Engineer: The target is a bacterial hydrogenase maturation protease, an enzyme that trims a hydrogenase subunit as it matures. The binder is a 64-residue minibinder.
Target sequence: MKTLIIGCGNLLRGDDGVGPILIRRLWEIGLPEGVRVADGGTAGMDVAFQMRGADRVIIVDACRTGASPGTLYRVPGDQLEQLPPLEGINLHAFRWDHALAFGRWLLKDAYPRDITVFLIEGECFDHGAPLSPAVQARMEELAQSLATTLDTIDAVC
Starting binder sequence: GREELEEAYEDIMRAIEENVKDEEIKEIAKNLVREALEETEDLSNEERTRLLRYAKDRFLEMAQ
How does the starting design sit?

Analyst: Mostly through helices 2 and 3. On helix 2, the binder's Ile25, Ala29 and Leu32 lie against a greasy patch that includes the target's Phe102 and Trp105, while Glu35 and Glu39 reach polar groups around the target's His92 to Arg95. On helix 3, Arg58, Phe59 and Met62 cover the target's Phe49. Structures and outcomes alike are computed: a model judges each sequence change from the complex it predicts, and nothing here is measured.

Engineer: Take V20A + E35R first. What do those residues do?

Analyst: Val20, in a loop, packs against the target's Trp105. Glu35 lies on the target's Ala93 and Phe94, and its side chain hydrogen-bonds to the backbone of Arg95. The candidate takes a large predicted loss, so the working design stays put. The model settles on no reliable placement, leaving no new contacts to read. One plausible factor is Arg35 bringing positive charge towards the target's Arg95, but the pair can't be separated.

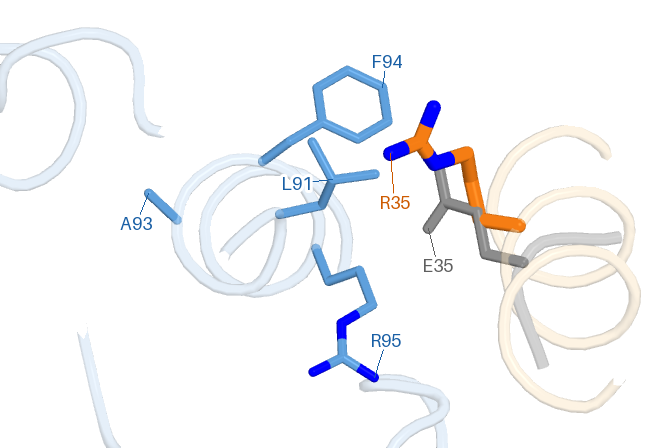
Close-up of E35R, with the old side chain in gray, the new one in orange and the target's Leu91, Ala93, Phe94 and Arg95 in blue. The close-ups each come from a single predicted structure, whose polar contacts are dashed; the text counts only contacts that most of the models share.

Engineer: And I25W + E35H, on the same working design?

Analyst: Ile25 packs on the target's Trp105; Glu35 has the contacts just described. This candidate falls far behind in the prediction and is dropped. Again the binder has no dependable pose. Tryptophan is much bulkier than isoleucine and may not fit, though His35 changes at the same time.

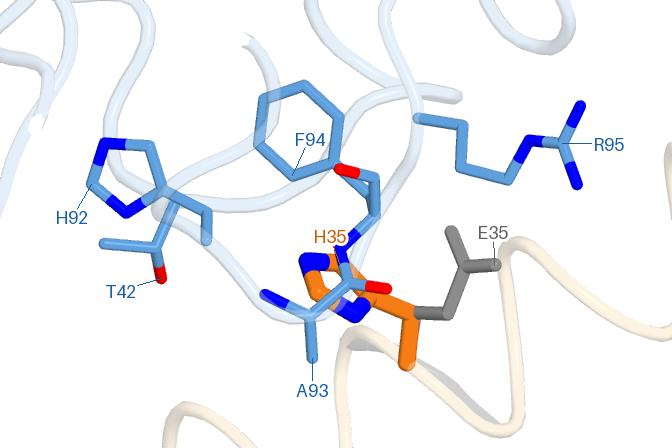
E35H laid onto the earlier design's pose, near the target's Thr42, His92, Ala93, Phe94 and Arg95.

Engineer: What about L32Y + M62K?

Analyst: Leu32 is central to helix 2, touching the target's Gly44, Met45, His98, Ala99 and Phe102. Met62, on helix 3, covers Phe49, Arg52 and Leu106. Together the mutations are predicted to diminish binding severely, and neither is kept. The predicted placement is too uncertain to show what replaces those contacts. Lysine puts a charge where methionine offered a greasy surface, which probably hurts; Tyr32's share is unknown.

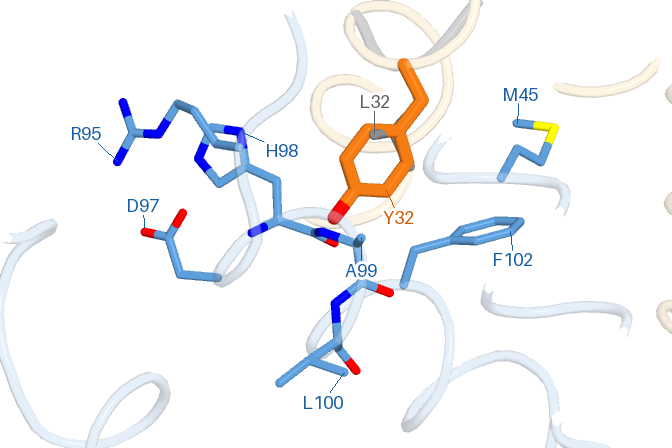
L32Y laid onto the earlier design's pose, with the target's Met45, Arg95, Asp97, His98, Ala99, Leu100 and Phe102.

Engineer: Now L43Y + R58K.

Analyst: Leu43, in the loop after helix 2, has no steady contact with the target. Arg58 packs on the target's Phe49. The candidate comes out ahead in the prediction, and both mutations are carried forward. Tyr43 now packs on the target's Leu12, and the binder's neighbouring Asp42 gains a salt bridge with Arg13. Lys58 keeps Phe49, though it sits near the like-charged Arg52. The new loop contacts are the likelier source of the gain, but that is an inference.

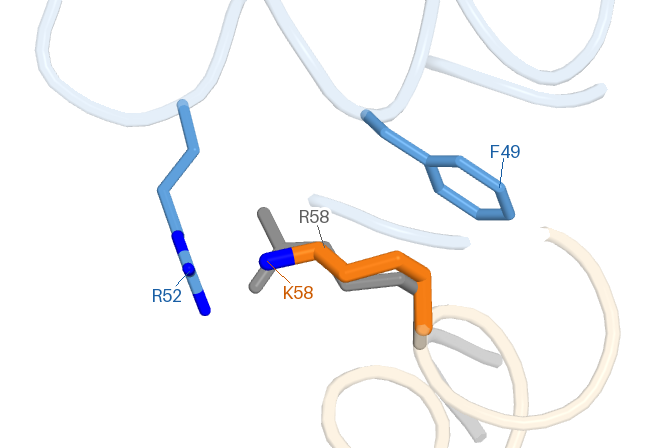
Close-up of R58K beside the target's Phe49 and Arg52.

Engineer: On that new working design, T40Q + M62Q?

Analyst: Thr40, on helix 2, only grazes the target's Thr42, whereas Met62 still covers Phe49, Arg52 and Leu106. A large predicted loss follows, and the working design is unchanged. No trustworthy pose emerges. Glutamine is polar and suits a greasy surface less well than methionine, so Gln62 is a reasonable suspect, though not an isolated one.

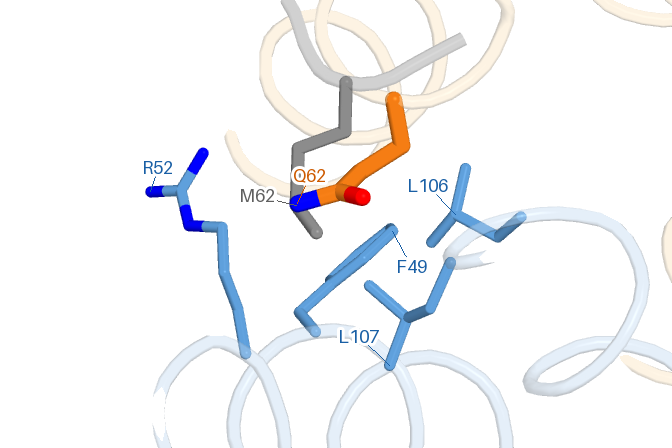
M62Q laid onto the earlier design's pose, near the target's Phe49, Arg52, Leu106 and Leu107.

Engineer: How about V20Y + I25V?

Analyst: Both old residues pack on the target's Trp105. In silico the candidate underperforms by a wide margin and goes no further. The model can't place the binder with confidence. Val25 is shorter than isoleucine and may reach the patch less well, while Tyr20 adds bulk; the two effects can't be told apart.

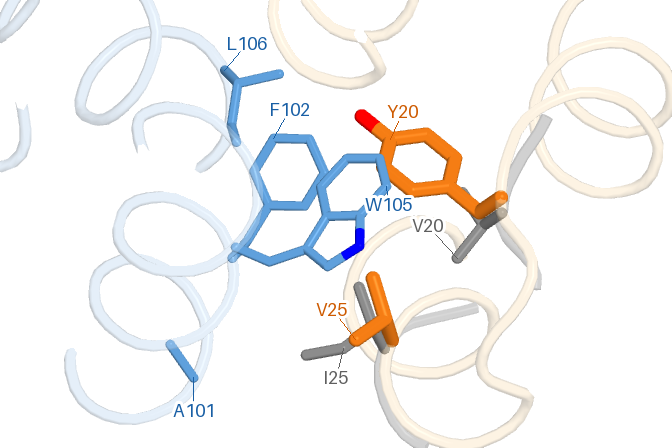
I25V and V20Y laid onto the earlier design's pose, with the target's Ala101, Phe102, Trp105 and Leu106.

Engineer: Then I25M + E39K?

Analyst: Ile25 touches only the target's Trp105. Glu39 packs on Thr42 and His92, hydrogen-bonds to His92, and bonds to Asn10 through its own backbone, but its negative charge lies close to the target's Asp16. The pair brings a predicted gain and joins the working design. Met25 reaches Ala101 and Phe102 as well as Trp105. Lys39 keeps the backbone bond and forms a salt bridge with Asp16. Replacing repulsion with attraction there probably helps, alongside methionine's wider contact.

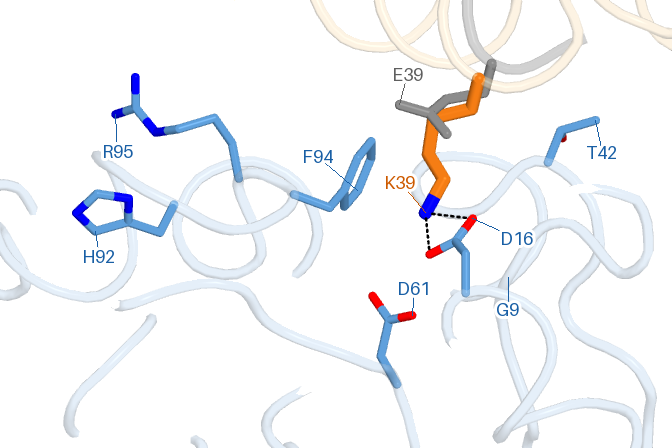
Close-up of E39K among the target's Gly9, Asp16, Thr42, Asp61, His92, Phe94 and Arg95.

Engineer: E35H + Y54V?

Analyst: In the current working design Glu35 packs on the target's Arg95, and Tyr54, on helix 3, grazes Asp46 and Phe49. The prediction shows no clear change, so neither mutation is adopted. His35 packs on Ala93 and Phe94 and hydrogen-bonds to Ala93's backbone; Val54 holds nothing steadily, and Asp42 loses its contact with Leu12. The new histidine contacts may offset those losses.

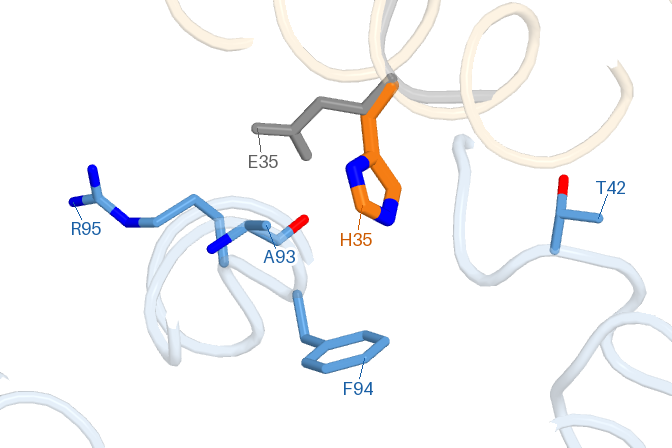
Close-up of E35H by the target's Thr42, Ala93, Phe94 and Arg95.

Engineer: N19A + Y54Q?

Analyst: Asn19, on helix 1, just brushes the target's Trp105, and Tyr54 has the slight contacts already mentioned. The candidate is level with the working design, which stays. Ala19 still brushes Trp105, while Gln54 makes no steady contact. Little was at stake at either position, which fits the flat result.

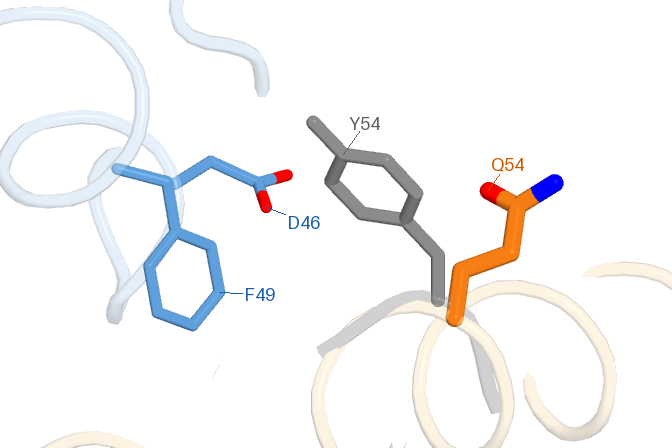
Close-up of Y54Q near the target's Asp46 and Phe49.

Engineer: What does A55V + K58F do?

Analyst: Ala55, on helix 3, barely meets the target's Phe49; Lys58 packs on Phe49 close to Arg52. Binding is predicted to diminish sharply, and the working design stands. Yet Val55 gains Met45 and Phe58 keeps Phe49. The binder's Phe59 loses its own contact with Phe49, perhaps crowded by the new ring, but the contacts don't fully explain so large a drop.

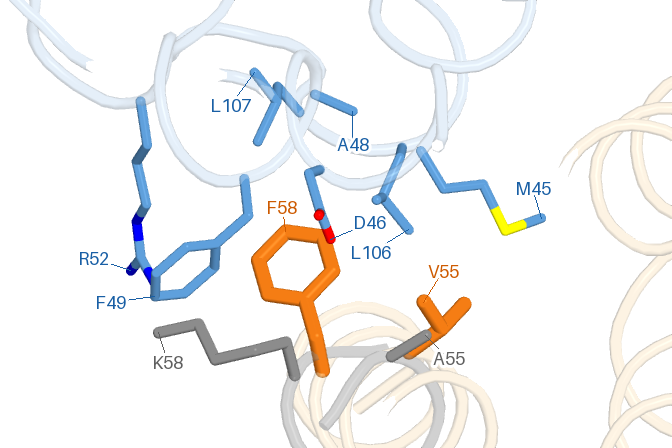
Close-up of K58F and A55V with the target's Met45, Asp46, Ala48, Phe49, Arg52, Leu106 and Leu107.

Engineer: V20I + M62F?

Analyst: Val20 packs on the target's Trp105, and Met62 on Phe49, Arg52 and Leu106. The result is a tie in the prediction; the working design remains. Ile20 holds Trp105, and Phe62 keeps all of methionine's contacts and adds Leu107. Both replacements stay hydrophobic, which likely explains why they are tolerated.

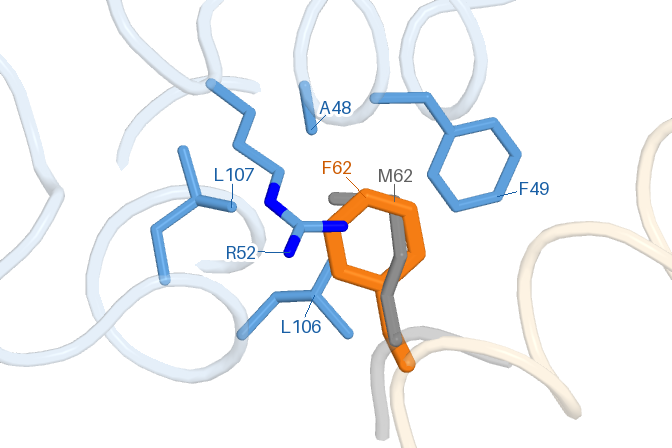
Close-up of M62F beside the target's Ala48, Phe49, Arg52, Leu106 and Leu107.

Engineer: I28T + E35W?

Analyst: Ile28, on helix 2, packs on the target's His98, and Glu35 on Arg95. This one comes out behind in the prediction and is set aside. Thr28 and Trp35 keep those same partners, but Asp42 loses a hydrogen bond to His127. Threonine's extra polarity may weaken the packing; the contacts don't settle it.

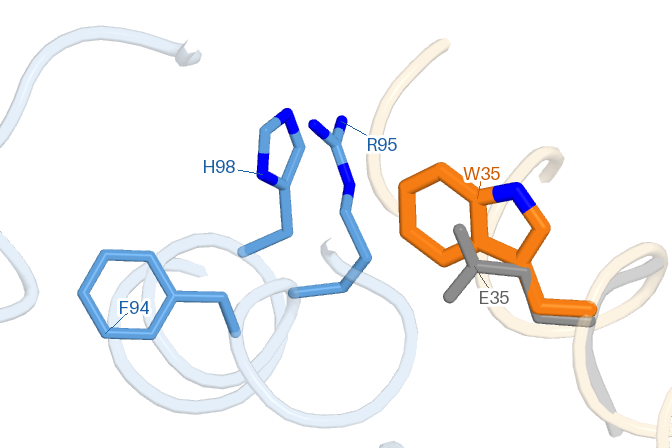
Close-up of E35W near the target's Phe94, Arg95 and His98.

Engineer: And I28V + E35V?

Analyst: The starting contacts are the same: His98 for Ile28, Arg95 for Glu35. Predicted binding is essentially unchanged, and neither mutation is taken up. Val28 still packs on His98, Val35 merely skims His92 and Arg95, and the binder's Asn31 gains a hydrogen bond to His98. Asp42's bond to His127 disappears here too, so that loss alone is a weak explanation for the previous candidate's drop.

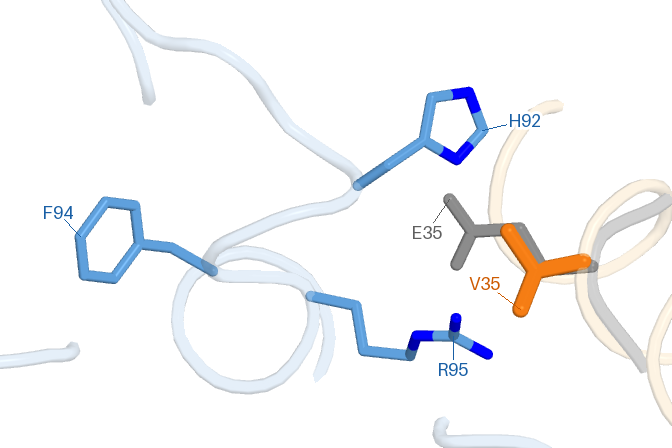
Close-up of E35V by the target's His92, Phe94 and Arg95.

Engineer: K39R + A55L?

Analyst: Lys39 has its salt bridge with the target's Asp16 and its backbone bond to Asn10; Ala55 only grazes Phe49. The candidate outperforms the working design in silico and replaces it. Arg39 keeps both interactions, adds a salt bridge with Asp61 and packs on Thr42. Leu55 packs on Ala43, Met45 and Asp46, and Tyr54 now packs on Asp46. A second acid paired and a larger greasy side chain both plausibly contribute.

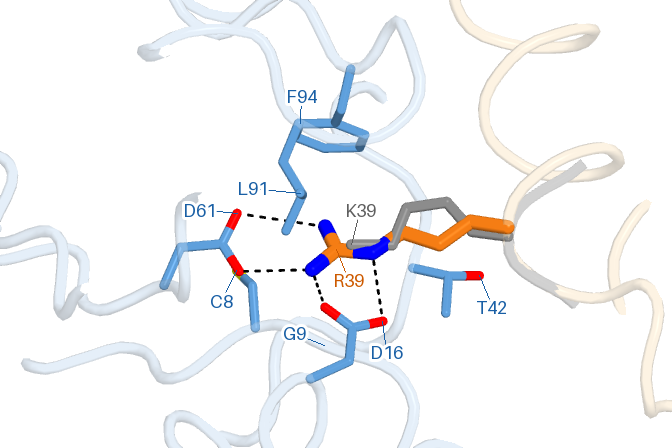
Close-up of K39R with the target's Cys8, Gly9, Asp16, Thr42, Asp61, Leu91 and Phe94.

Engineer: With those in place, M25Y + L51Y?

Analyst: Met25 spans the target's Ala101, Phe102 and Trp105; Leu51, on helix 3, lightly touches Thr42. It is a predicted loss, so the working design holds. Tyr25 loses Phe102. Tyr51 actually gains, packing on Ala43 and hydrogen-bonding to the backbone of Thr42 and Ala43, but Glu35 loses Phe94 and Leu55 loses Met45. The new polar bonds apparently don't repay the lost greasy contact.

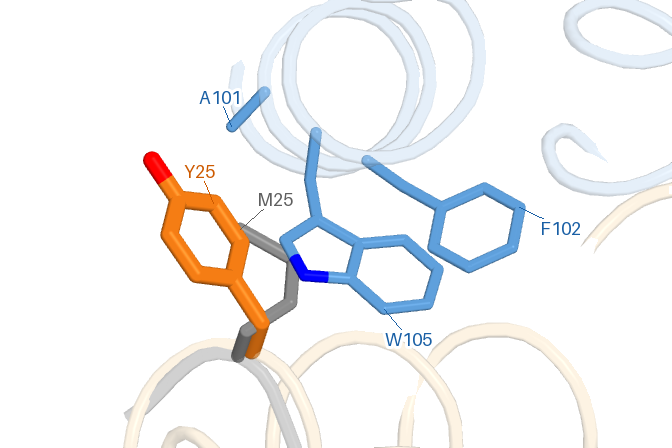
Close-up of M25Y against the target's Ala101, Phe102 and Trp105.

Engineer: M25P + R39L?

Analyst: Met25 has the same three partners, and Arg39 bridges Asp16 and Asp61. The candidate suffers a large predicted loss and is discarded. Pro25 retains only Trp105. Leu39 keeps the backbone bond to Asn10 and packs on Thr42, Ala93 and Phe94, but being uncharged it leaves both acids unpaired. Either change could be costly, and the pair doesn't show which matters more.

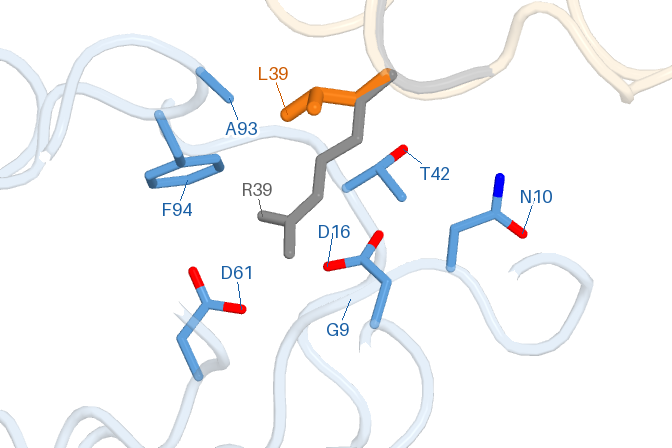
Close-up of R39L among the target's Gly9, Asn10, Asp16, Thr42, Asp61, Ala93 and Phe94.

Engineer: R39E + L51V?

Analyst: Arg39 pairs with the target's two acids; Leu51 grazes Thr42. The candidate trails the working design in the prediction and is rejected. Glu39 bonds to His92 and to Ala93's backbone, yet its charge again sits near Asp16, and Val51 touches nothing steadily. Elsewhere Glu61 gains a salt bridge with Arg52, while Met25 loses Ala101. Repulsion from Asp16 is the likeliest reason.

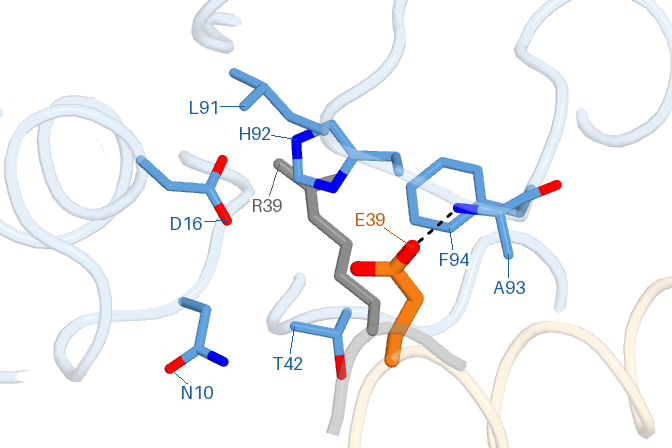
Close-up of R39E with the target's Asn10, Asp16, Thr42, Leu91, His92, Ala93 and Phe94.

Engineer: R39F + Y54A?

Analyst: Arg39 is as before, and Tyr54 now packs on and hydrogen-bonds to the target's Asp46. Binding is predicted to diminish, and the working design is kept. Phe39 packs on His92 and Ala93 but can't pair with the acids; Ala54 touches nothing steadily, though Lys58 gains a salt bridge with Asp46. The missing charge at 39 probably matters, with Tyr54's loss a possible contributor.

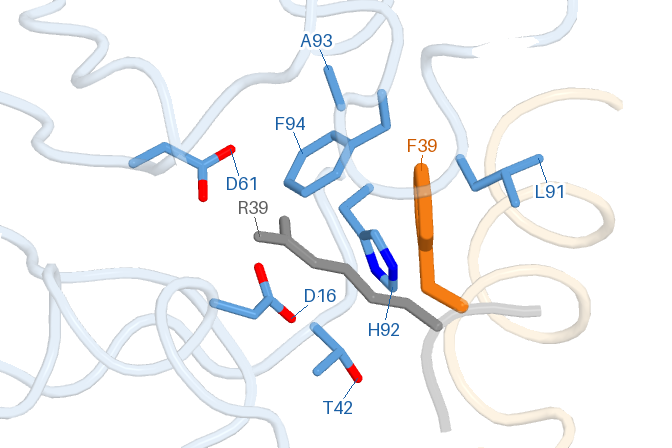
Close-up of R39F near the target's Asp16, Thr42, Asp61, Leu91, His92, Ala93 and Phe94.

Engineer: E35H + Y43F?

Analyst: Glu35 packs on the target's Ala93, Phe94 and Arg95 and bonds to Arg95's backbone; Tyr43 packs on Leu12. The two designs are predicted to be on a par, so the mutations are not carried forward. His35 keeps only Arg95, and Phe43 still packs on Leu12. Phenylalanine retains the aromatic ring, which may be what Leu12 mainly needs.

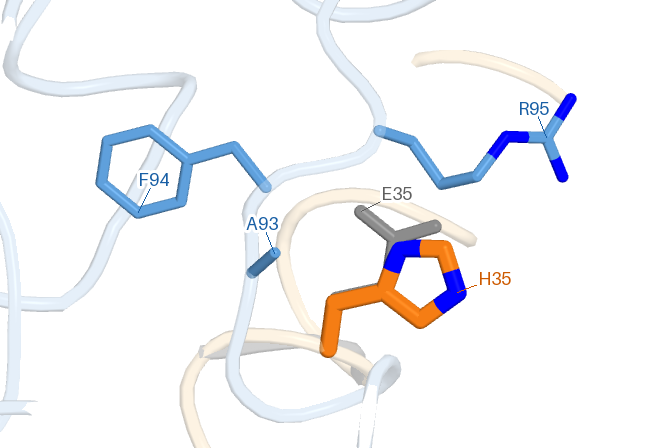
Close-up of E35H beside the target's Ala93, Phe94 and Arg95.

Engineer: Which design is the overall best, then?

Analyst: The working design that carries I25M, E39R, L43Y, A55L and R58K, a large predicted gain over the start.
Final binder sequence: GREELEEAYEDIMRAIEENVKDEEMKEIAKNLVREALERTEDYSNEERTRLLRYLKDKFLEMAQ

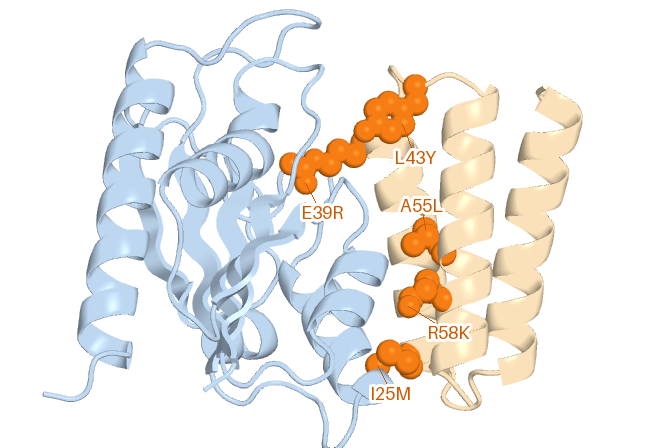
The whole final complex, with the target in pale blue, the binder in pale orange and the side chains that differ from the start as orange spheres.

Engineer: So what does this target want from a binder?

Analyst: The predictions favor a greasy core with a positive charge beside it. Against Phe102 and Trp105, position 25 does best with a long, flexible methionine; tryptophan, valine, tyrosine and proline all appear in losing pairs. Position 20 accepts valine or isoleucine. Position 62 wants a hydrophobic side chain, methionine or phenylalanine, since lysine and glutamine both feature in large losses. Leu32 and Phe59 also support this core, and leucine at 55 extends it towards Met45.

At position 39, a basic side chain, with arginine the current choice, answers Asp16 and Asp61; glutamate, leucine and phenylalanine all come with losses. An aromatic residue at 43 suits Leu12. Position 35 is more forgiving: histidine and valine each appear in ties, so its glutamate isn't essential.

What to avoid is negative charge near Asp16, and polar or charged groups in the greasy core. Since every candidate changes two residues, these remain predicted tendencies, not proven single effects.